# Mutating a minibinder against an LmbE family deacetylase

The binder covers a largely helical surface of an LmbE family N-acetylglucosaminyl deacetylase from Chloroflexota, where nonpolar side chains lie among glutamates and arginines.

Target sequence: MPTALVIAAHPDDGELGCGGYVLQLVEAGWTVHWVVTTNGAKGTADRAMPRERLIALRREEQAEACRRLGTEPPRMLGYEDGELAYSRELVGALVRAIRETRPLLVLTHDPTDFIIRDRFINHADHRATGAAALDAVYPAARDHLNFPEQVAEGLEPWRVREVLLWNTNQPNFEVEIGAQLERKVWALAAHGSQFGETEALARFAQERWRTGEGRYVERFRRVVLDF

Starting binder, 86 residues: GVDPAVKALEKYLKEIKKEFKGKKMNKKARRYFDEIVILALKGQFKLLNMDADGKGTDEKFEKVARKYKRAMKKVLDKLRAEMAKN

Predicted complex (target, then binder):
């Protein structure tokens, strides 16, 4: 069974970035694993919301979103939302996930640029997550000398074959997702603390993913690692 | 416009959610509930696409909304039957 791993910074990021393509992978018989690096703890305007309650809620919402997509339950790494930095420790946690799940394909944030299409500032947590994920894919997961304590535990080196990067300035791979659009939005709706009515989500999806030709697409930078 | 038809599907979905709020659903009931949500979304996307393509009238939008409400109702009948089991 082919395996993929999604590595996202915040709850809902992976559904936004690749939910349509993930649905296609699941429909094609892939096992899809999910990592979220942060706890989502800054995702409320409710001044009365207890921090630990929000963290638990975001975890439950992410688990339900993964169920709706048909993926494995998410691995929540628990780093603090808004405060994630690139570190060897973060790379190590992602290497562990790669060695445990042995994915052919990793999907994550494009960490390359601070400004995306003159429309967004690329969130620091996205950059840190994407950068650590790329380093985890190559070279760190591939050899026994990186994180050798994991190899001693029986987590053997692994070679990821492809990476798809969402929210990129350099898209080179496009997926038509019209057949998966309703299920993508349904998965997003699991994040009730972040999203309102289905009508609002449907309008958001039309604005975000509908092309001028009336097709719905997700776009990625695709990196093939044929070595 | 298309807005009343899109909102009619949302309103119907909200009524269904309210009917089952706080009630436990077994796996089969949950699958019916999820199907109802998906049908509402399918109707909403069809309406929004028709409008974006310039292919609708008020009458056509209302007809689409009624079609999807009927489809939702058929699944709702199954959900209600499943929820009524001991």
């Amino acid at each position: 069974m082919p395996t993929a791993l999604v590595i996202a910074a915040h709850p809902d990021d992976g559904e936004l970035g690749c939910g349509g393509y993930v649905l296609q992978l699941v429909e094609a018989g892939w096992t899809v694993h999910w990592v979220v690096t942060t706890n989502g703890a800054k995702g409320t305007a409710d001044r009365a919301m207890p921090r630990e309650r929000l963290i638990a809620l975001r975890r439950e919402e992410q688990a339900e979103a993964c169920r709706r997509l048909g993926t494995e339950p998410p691995r929540m790494l628990g780093y603090e939302d808004g405060e994630l930095a690139y570190s060897r420790e973060l790379v190590g946690a992602l290497v562990r996930a790669i060695r445990e799940t042995r994915p052919l394909l990793v999907l994550t944030h494009d960490p390359t640029d601070f400004i995306i299409r003159d429309r967004f500032i690329n969130h620091a947590d996205h950059r840190a997550t994407g950068a650590a994920a790329l380093d985890a894919v190559y070279p760190a997961a591939r050899d026994h000398l990186n994180f050798p304590e994991q190899v001693a535990e029986g987590l053997e080196p692994w070679r990821v074959r492809e990476v798809l990067l969402w929210n990129t300035n350099q898209p080179n791979f496009e997926v038509e997702i019209g057949a998966q659009l309703e299920r993508k939005v349904w998965a997003l709706a699991a994040h009730g603390s972040q999203f309102g009515e289905t009508e609002a989500l449907a309008r958001f999806a039309q604005e975000r993913w509908r092309t001028g030709e009336g097709r719905y697409v997700e776009r990625f930078r695709r990196v093939v690692l044929d070595f | 416009g298309v807005d009343p038809a899109v909102k009619a599907l949302e309103k119907y979905l909200k009524e269904i959610k309210k009917e089952f709020k706080g009630k436990k659903m077994n796996k089969k009931a949950r699958r019916y509930f999820d199907e109802i949500v998906i049908l509402a979304l399918k109707g909403q996307f069809k309406l929004l696409n028709m409008d974006a393509d310039g292919k609708g009238t008020d009458e056509k939008f209302e007809k689409v909304a009624r079609k999807y409400k009927r489809a939702m109702k058929k699944v709702l009948d199954k959900l209600r039957a499943e929820m009524a089991k001991n």

The binder's second helix lies across target residues E182, V185, W186 and A202 and reaches R210 and Y216. Its first helix meets the target's E197, T198 and E199. All structures and binding effects described here are computed, not measured. Each round mutates the incumbent, the best design so far, which is replaced only when a variant improves on it.

## Round 1: L41A and Q44M

The binder is changed by L41A and Q44M, with no net effect predicted on binding. In helix 2, alanine gives up leucine's contacts with target V185, W186 and T198, keeping only E182. Methionine trades glutamine's hydrogen bond to target T198 for packing against T198 and A202. One mutation may offset the other. The starting design remains the incumbent.

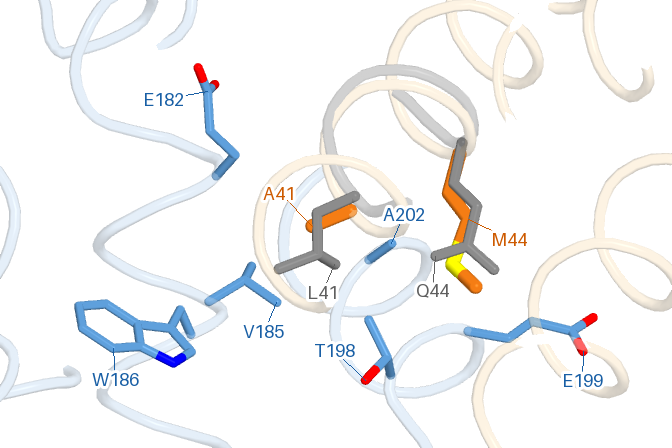
L41A and Q44M near target W186, T198 and A202, with old side chains gray, new ones orange and target residues blue. These views use one predicted model apiece and draw its polar contacts as dashes; the description keeps to bonds found in a majority of the models.

## Round 2: V6I, E10P, I38S and F45L

Together, V6I, E10P, I38S and F45L produce far looser predicted binding than the incumbent's. The binder shifts, and its K14 loses a salt bridge to target E197. Isoleucine 6 still meets target E199, but proline 10 forfeits hydrogen bonds to T198 and E199 and may distort helix 1. The smaller side chains at 38 and 45 cover less of the target. No single cause is isolated, and all four are discarded.

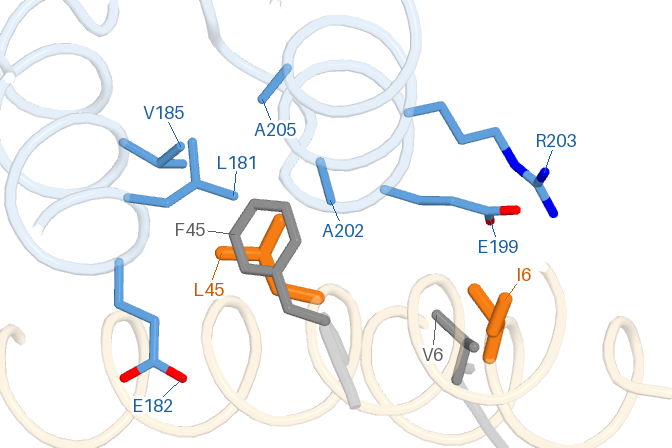
F45L and V6I, with target L181, V185, E199 and A202.

## Round 3: K14R and D53Q

If K14R and D53Q are made, binding is predicted to be far poorer. The variant cannot be placed reliably on the target. In the incumbent, K14 pairs with target E197 and D53 with target R210. Glutamine removes one charge while arginine preserves the other, so the old contacts hardly explain so large a loss. The incumbent stays.

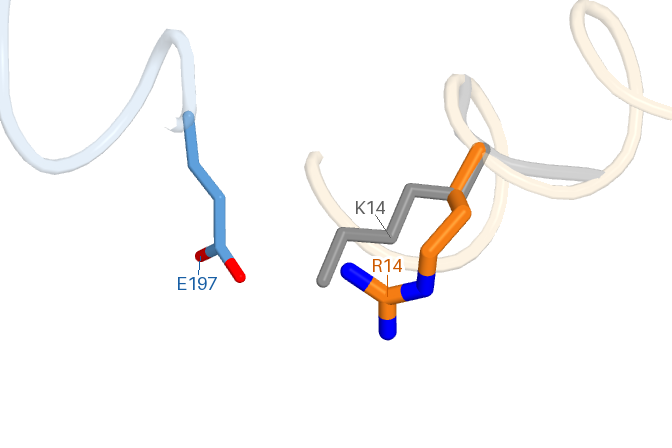
K14R beside target E197, with the variant overlaid on the earlier pose.

## Round 4: L41I and A52K

In silico, the affinity of the L41I and A52K variant improves over the incumbent's. Isoleucine touches the same target residues as leucine: E182, V185, W186 and T198. Lysine 52 rests against target R210, which alanine only grazed, and the binder's N49 switches a hydrogen bond from R210 to Q206. A better fit of the branched side chain or added contact from lysine could be responsible. Both mutations are carried forward.

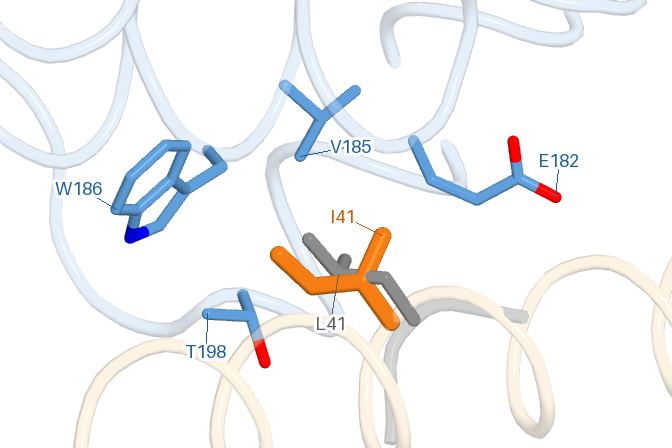
L41I among target E182, V185, W186 and T198.

## Round 5: V37Q and I38M

Swap in V37Q and I38M, and the design is predicted to bind more strongly. Glutamine keeps valine's contact with target W186 and adds a hydrogen bond to R68. Methionine extends from W186 to target E182 and R183. The longer reach of these helix 2 side chains appears to outweigh lost hydrogen bonds from binder L48 and N49 to target Q206 and Y216. This variant becomes the incumbent.

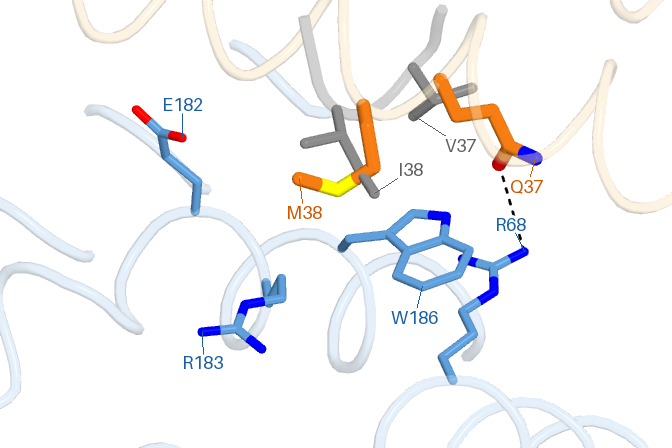
I38M and V37Q, with target R68, E182, R183 and W186.

## Round 6: E10M and K14W

With E10M and K14W in place, the modelled binder engages the target less well than the incumbent does. Methionine cannot make glutamate's hydrogen bonds to target T198 and E199, and tryptophan only brushes E197, where lysine formed a salt bridge. Helix 1 thus loses polar links to an acidic loop region, a plausible cost. Neither mutation is kept.

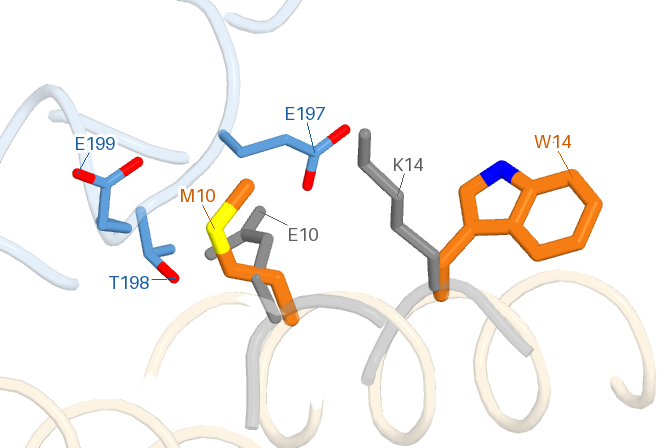
E10M and K14W beside target E197, T198 and E199.

## Round 7: I41E and F45Y

The binder receives I41E and F45Y, and a severe impairment of binding is predicted. No dependable binding arrangement emerges. Glutamate would put a charge against target V185 and W186, close to acidic E182, while tyrosine would add a hydroxyl where phenylalanine meets L181 and A202. Burying either polar group could be costly. The incumbent is unchanged.

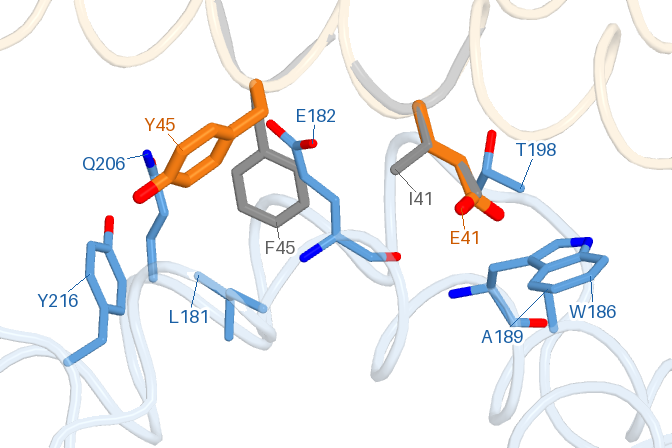
F45Y and I41E overlaid on the earlier pose, near target L181, W186 and Y216.

## Round 8: M38I, Q44M, F45L and N49D

Compared with the incumbent, M38I, Q44M, F45L and N49D produce tighter predicted binding. Aspartate 49 keeps the hydrogen bond to target Q206 and adds another to Y216, plus a salt bridge to R210. Binder D53 also regains its pairing with R210. Methionine 44 lies against target T198 and E199 without glutamine's hydrogen bonds, while residues 38 and 45 touch less of the target than before.

Better charge matching around R210 is a reasonable explanation, although no mutation is tested alone. F45L evidently can belong to an improved design, despite its presence in round 2. All four are retained, restoring the original isoleucine at 38.

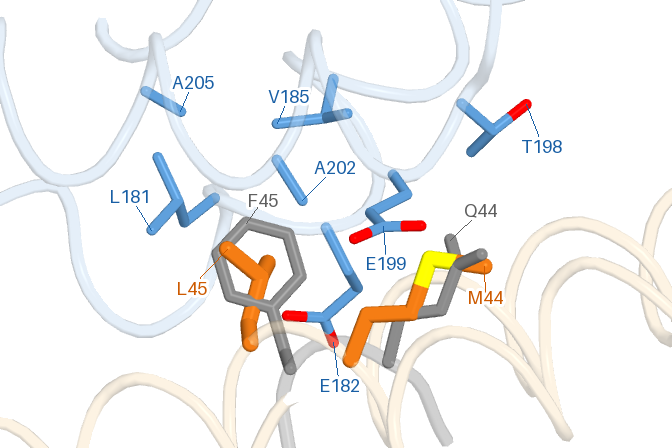
F45L and Q44M, with target L181, V185, T198 and A202.

## Round 9: K7Y and M44L

If K7Y and M44L are made, predicted binding is comparable to the incumbent's. Tyrosine gives up the salt bridge from helix 1 to target E199, suggesting that this pair is dispensable. Leucine covers target T198 and E199 much as methionine does. The incumbent holds.

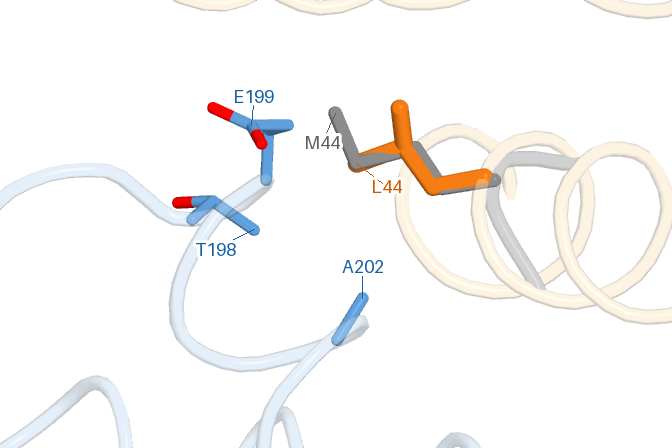
M44L beside target T198, E199 and A202.

## Round 10: E10Q and K17M

The computed affinity of the E10Q and K17M variant is on par with the incumbent's. Glutamine replaces a like-charge approach to target E197 with a hydrogen bond and preserves the bonds to the T198 and E199 backbone. This tidier chemistry brings no evident gain. Binder position 17 has little target contact as either residue. Neither mutation is adopted.

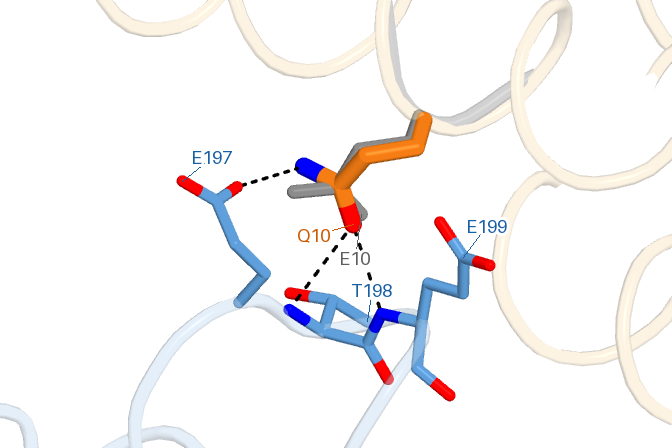
E10Q beside target E197, T198 and E199.

## Round 11: I38P and I41H

Introduce I38P and I41H, and the design is expected to be a much weaker binder. Its position on the target becomes uncertain. Both isoleucines lie against target E182 and W186 in the incumbent. Proline probably disrupts helix 2, and the polar histidine ring may fit poorly beside target V185. Both are rejected.

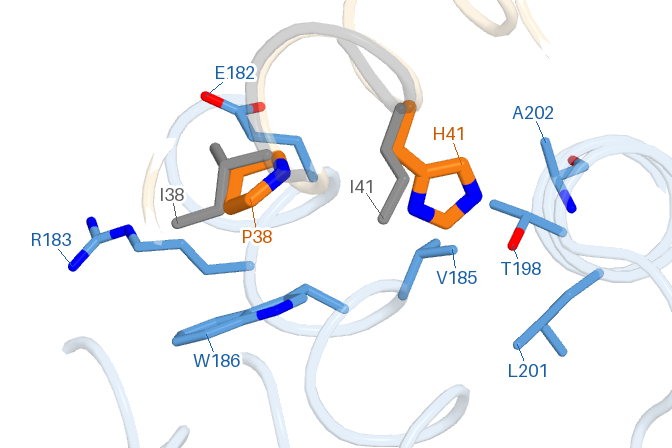
I41H and I38P overlaid on the earlier pose, near target E182, V185 and W186.

## Round 12: L13N, K14S, Q37M and K42D

With L13N, K14S, Q37M and K42D, predicted engagement is far worse than the incumbent's. The binder sits differently: residue 13 moves from target T198 to E182, residue 37 from W186 to Y216, and residue 42 from E182 to T198 and E199. Serine 14 loses the salt bridge to target E197. That loss, or repulsion between aspartate 42 and E182, may disfavor the original arrangement. The incumbent stays.

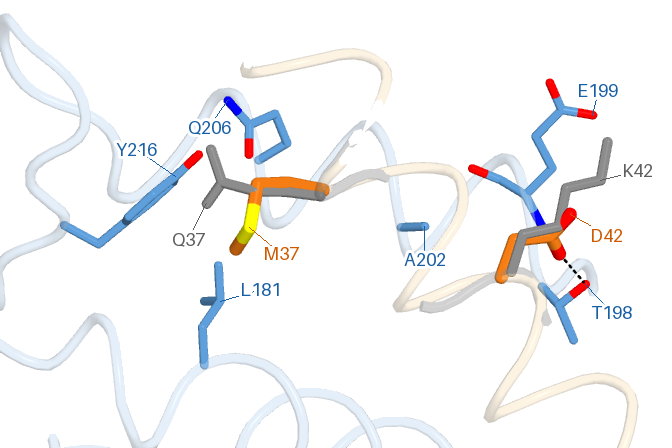
K42D and Q37M near target T198, E199 and Y216, with the old binder overlaid on the new pose.

## Round 13: E10G and R30A

The binder is altered by E10G and R30A, and no net change in binding is predicted. Glycine drops the hydrogen bonds to the target's T198 and E199 backbone, and alanine drops a salt bridge to E64. Each also removes a like-charge approach, to target E197 and R67 respectively, so losses and relief may balance. The incumbent is retained.

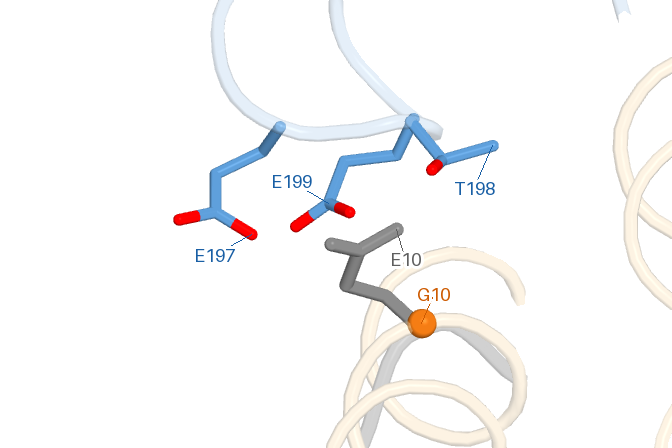
E10G beside target E197, T198 and E199.

## Round 14: K14T and K42D

K14T and K42D, set against the incumbent, give far looser modelled binding. Again the binder adopts another orientation. Threonine has no lasting target contact, and aspartate 42 leaves target E182 to pair with R119. As in round 12, replacing both lysines plausibly spoils the match to an acidic surface, though their contributions cannot be separated. Both mutations are dropped.

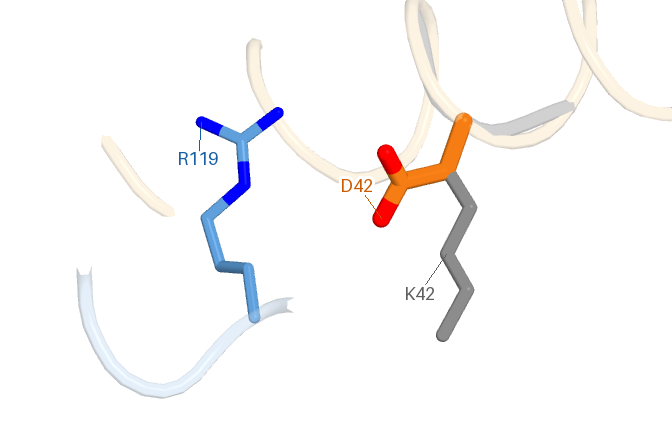
K42D and target R119, with the old binder overlaid on the new pose.

## Round 15: E10S and E62A

If E10S and E62A are made, binding is likely to be comparable. Serine only skims target E199, and position 62, in helix 3, makes no sustained contact before or after. Since glutamine, glycine and serine are all tolerated at binder position 10, K14W becomes the likelier cause of the decline in round 6. The incumbent stands.

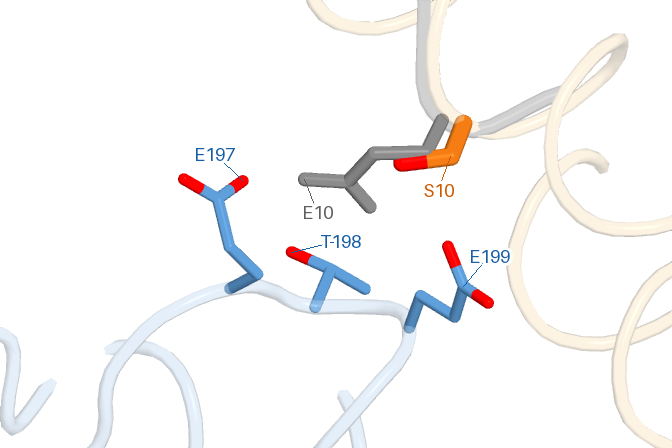
E10S beside target E197, T198 and E199.

## Round 16: L13I and D49S

In silico, the L13I and D49S variant matches the incumbent's affinity. Isoleucine loses contact with target T198, and serine gives up aspartate's bonds to Q206, R210 and Y216. Meanwhile binder K52 finds target E207 and L45 reaches Q206, perhaps compensating. The result cautions against crediting N49D alone for round 8. Neither mutation is kept.

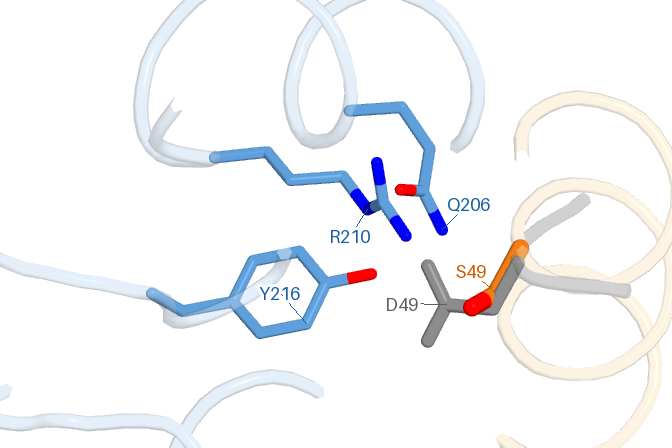
D49S near target Q206, R210 and Y216.

## Round 17: Q37L and I41E

Swap in Q37L and I41E, and the prediction is a far weaker binder. No reliable placement is found. Both positions border target W186 in the incumbent, and leucine should be compatible with an aromatic neighbor. I41E, shared with round 7, is the stronger suspect because it brings charge into the nonpolar patch. The incumbent remains.

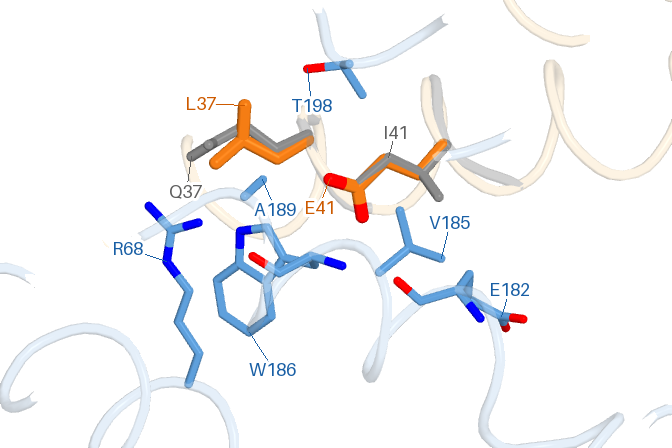
I41E and Q37L overlaid on the earlier pose, near target R68, E182 and W186.

## Round 18: D34P and D49Y

With D34P and D49Y in place, the target is predicted to be engaged far less well. Proline still touches target W186 but loses the salt bridge to R67 and may bend helix 2. Tyrosine loses the salt bridge to target R210, though it hydrogen-bonds to the G214 backbone. Because serine is tolerated at 49, proline or tyrosine's bulk is a likelier cause than the missing charge there. Both are discarded.

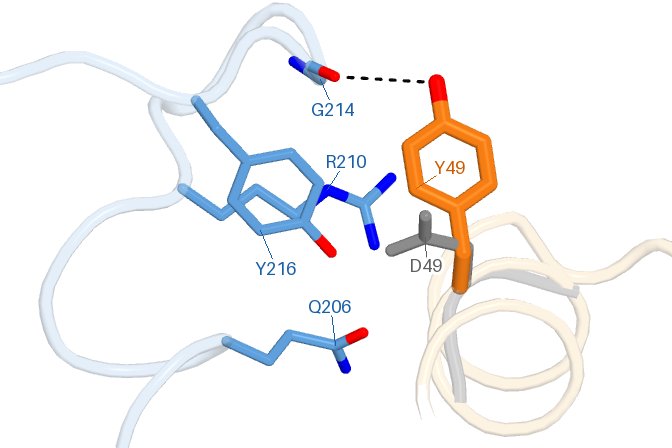
D49Y among target Q206, R210, G214 and Y216.

## The resulting design

The best design is the round 8 variant, which differs from the start by V37Q, L41I, Q44M, F45L, N49D and A52K. Its predicted binding is far better than the starting design's, and its interface is modelled with confidence.

Final sequence: GVDPAVKALEKYLKEIKKEFKGKKMNKKARRYFDEIQILAIKGMLKLLDMDKDGKGTDEKFEKVARKYKRAMKKVLDKLRAEMAKN

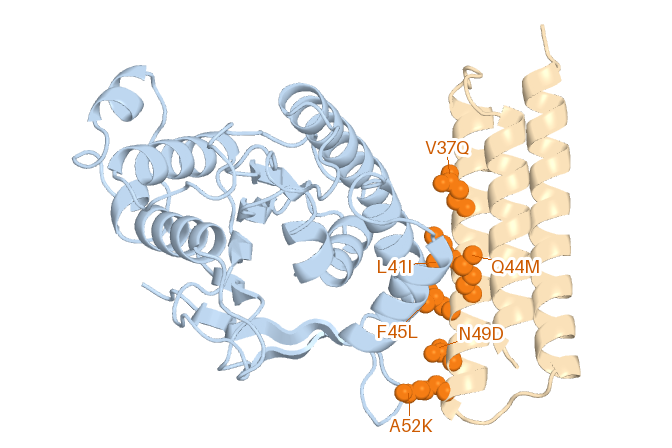
The final complex, with the target pale blue, the binder pale orange and side chains that differ from the start as orange spheres.

## What this target wants from a binder

The predictions favor an intact helix 2 presenting nonpolar side chains to target L181, E182, V185, W186, T198 and A202. Binder I38, I41 and L45 form this core, with methionine or leucine at 44 and glutamine at 37 beside W186. Alanine at 41 is tolerated alongside Q44M, whereas variants with glutamate or histidine there fare very badly.

Around the core, the predictions favor lysines at binder positions 14 and 42, facing target E197 and E182. Every variant replacing either declines, although always with other mutations present. Binder D34 complements target R67, and D49 and D53 complement R210, with K52 alongside, but serine can serve at 49. Positions 7, 10 and 30 are more forgiving than their contacts suggest.

The changes to avoid, on these predictions, are proline in either contacting helix, charged or polar groups at 41, and an acidic residue at 42.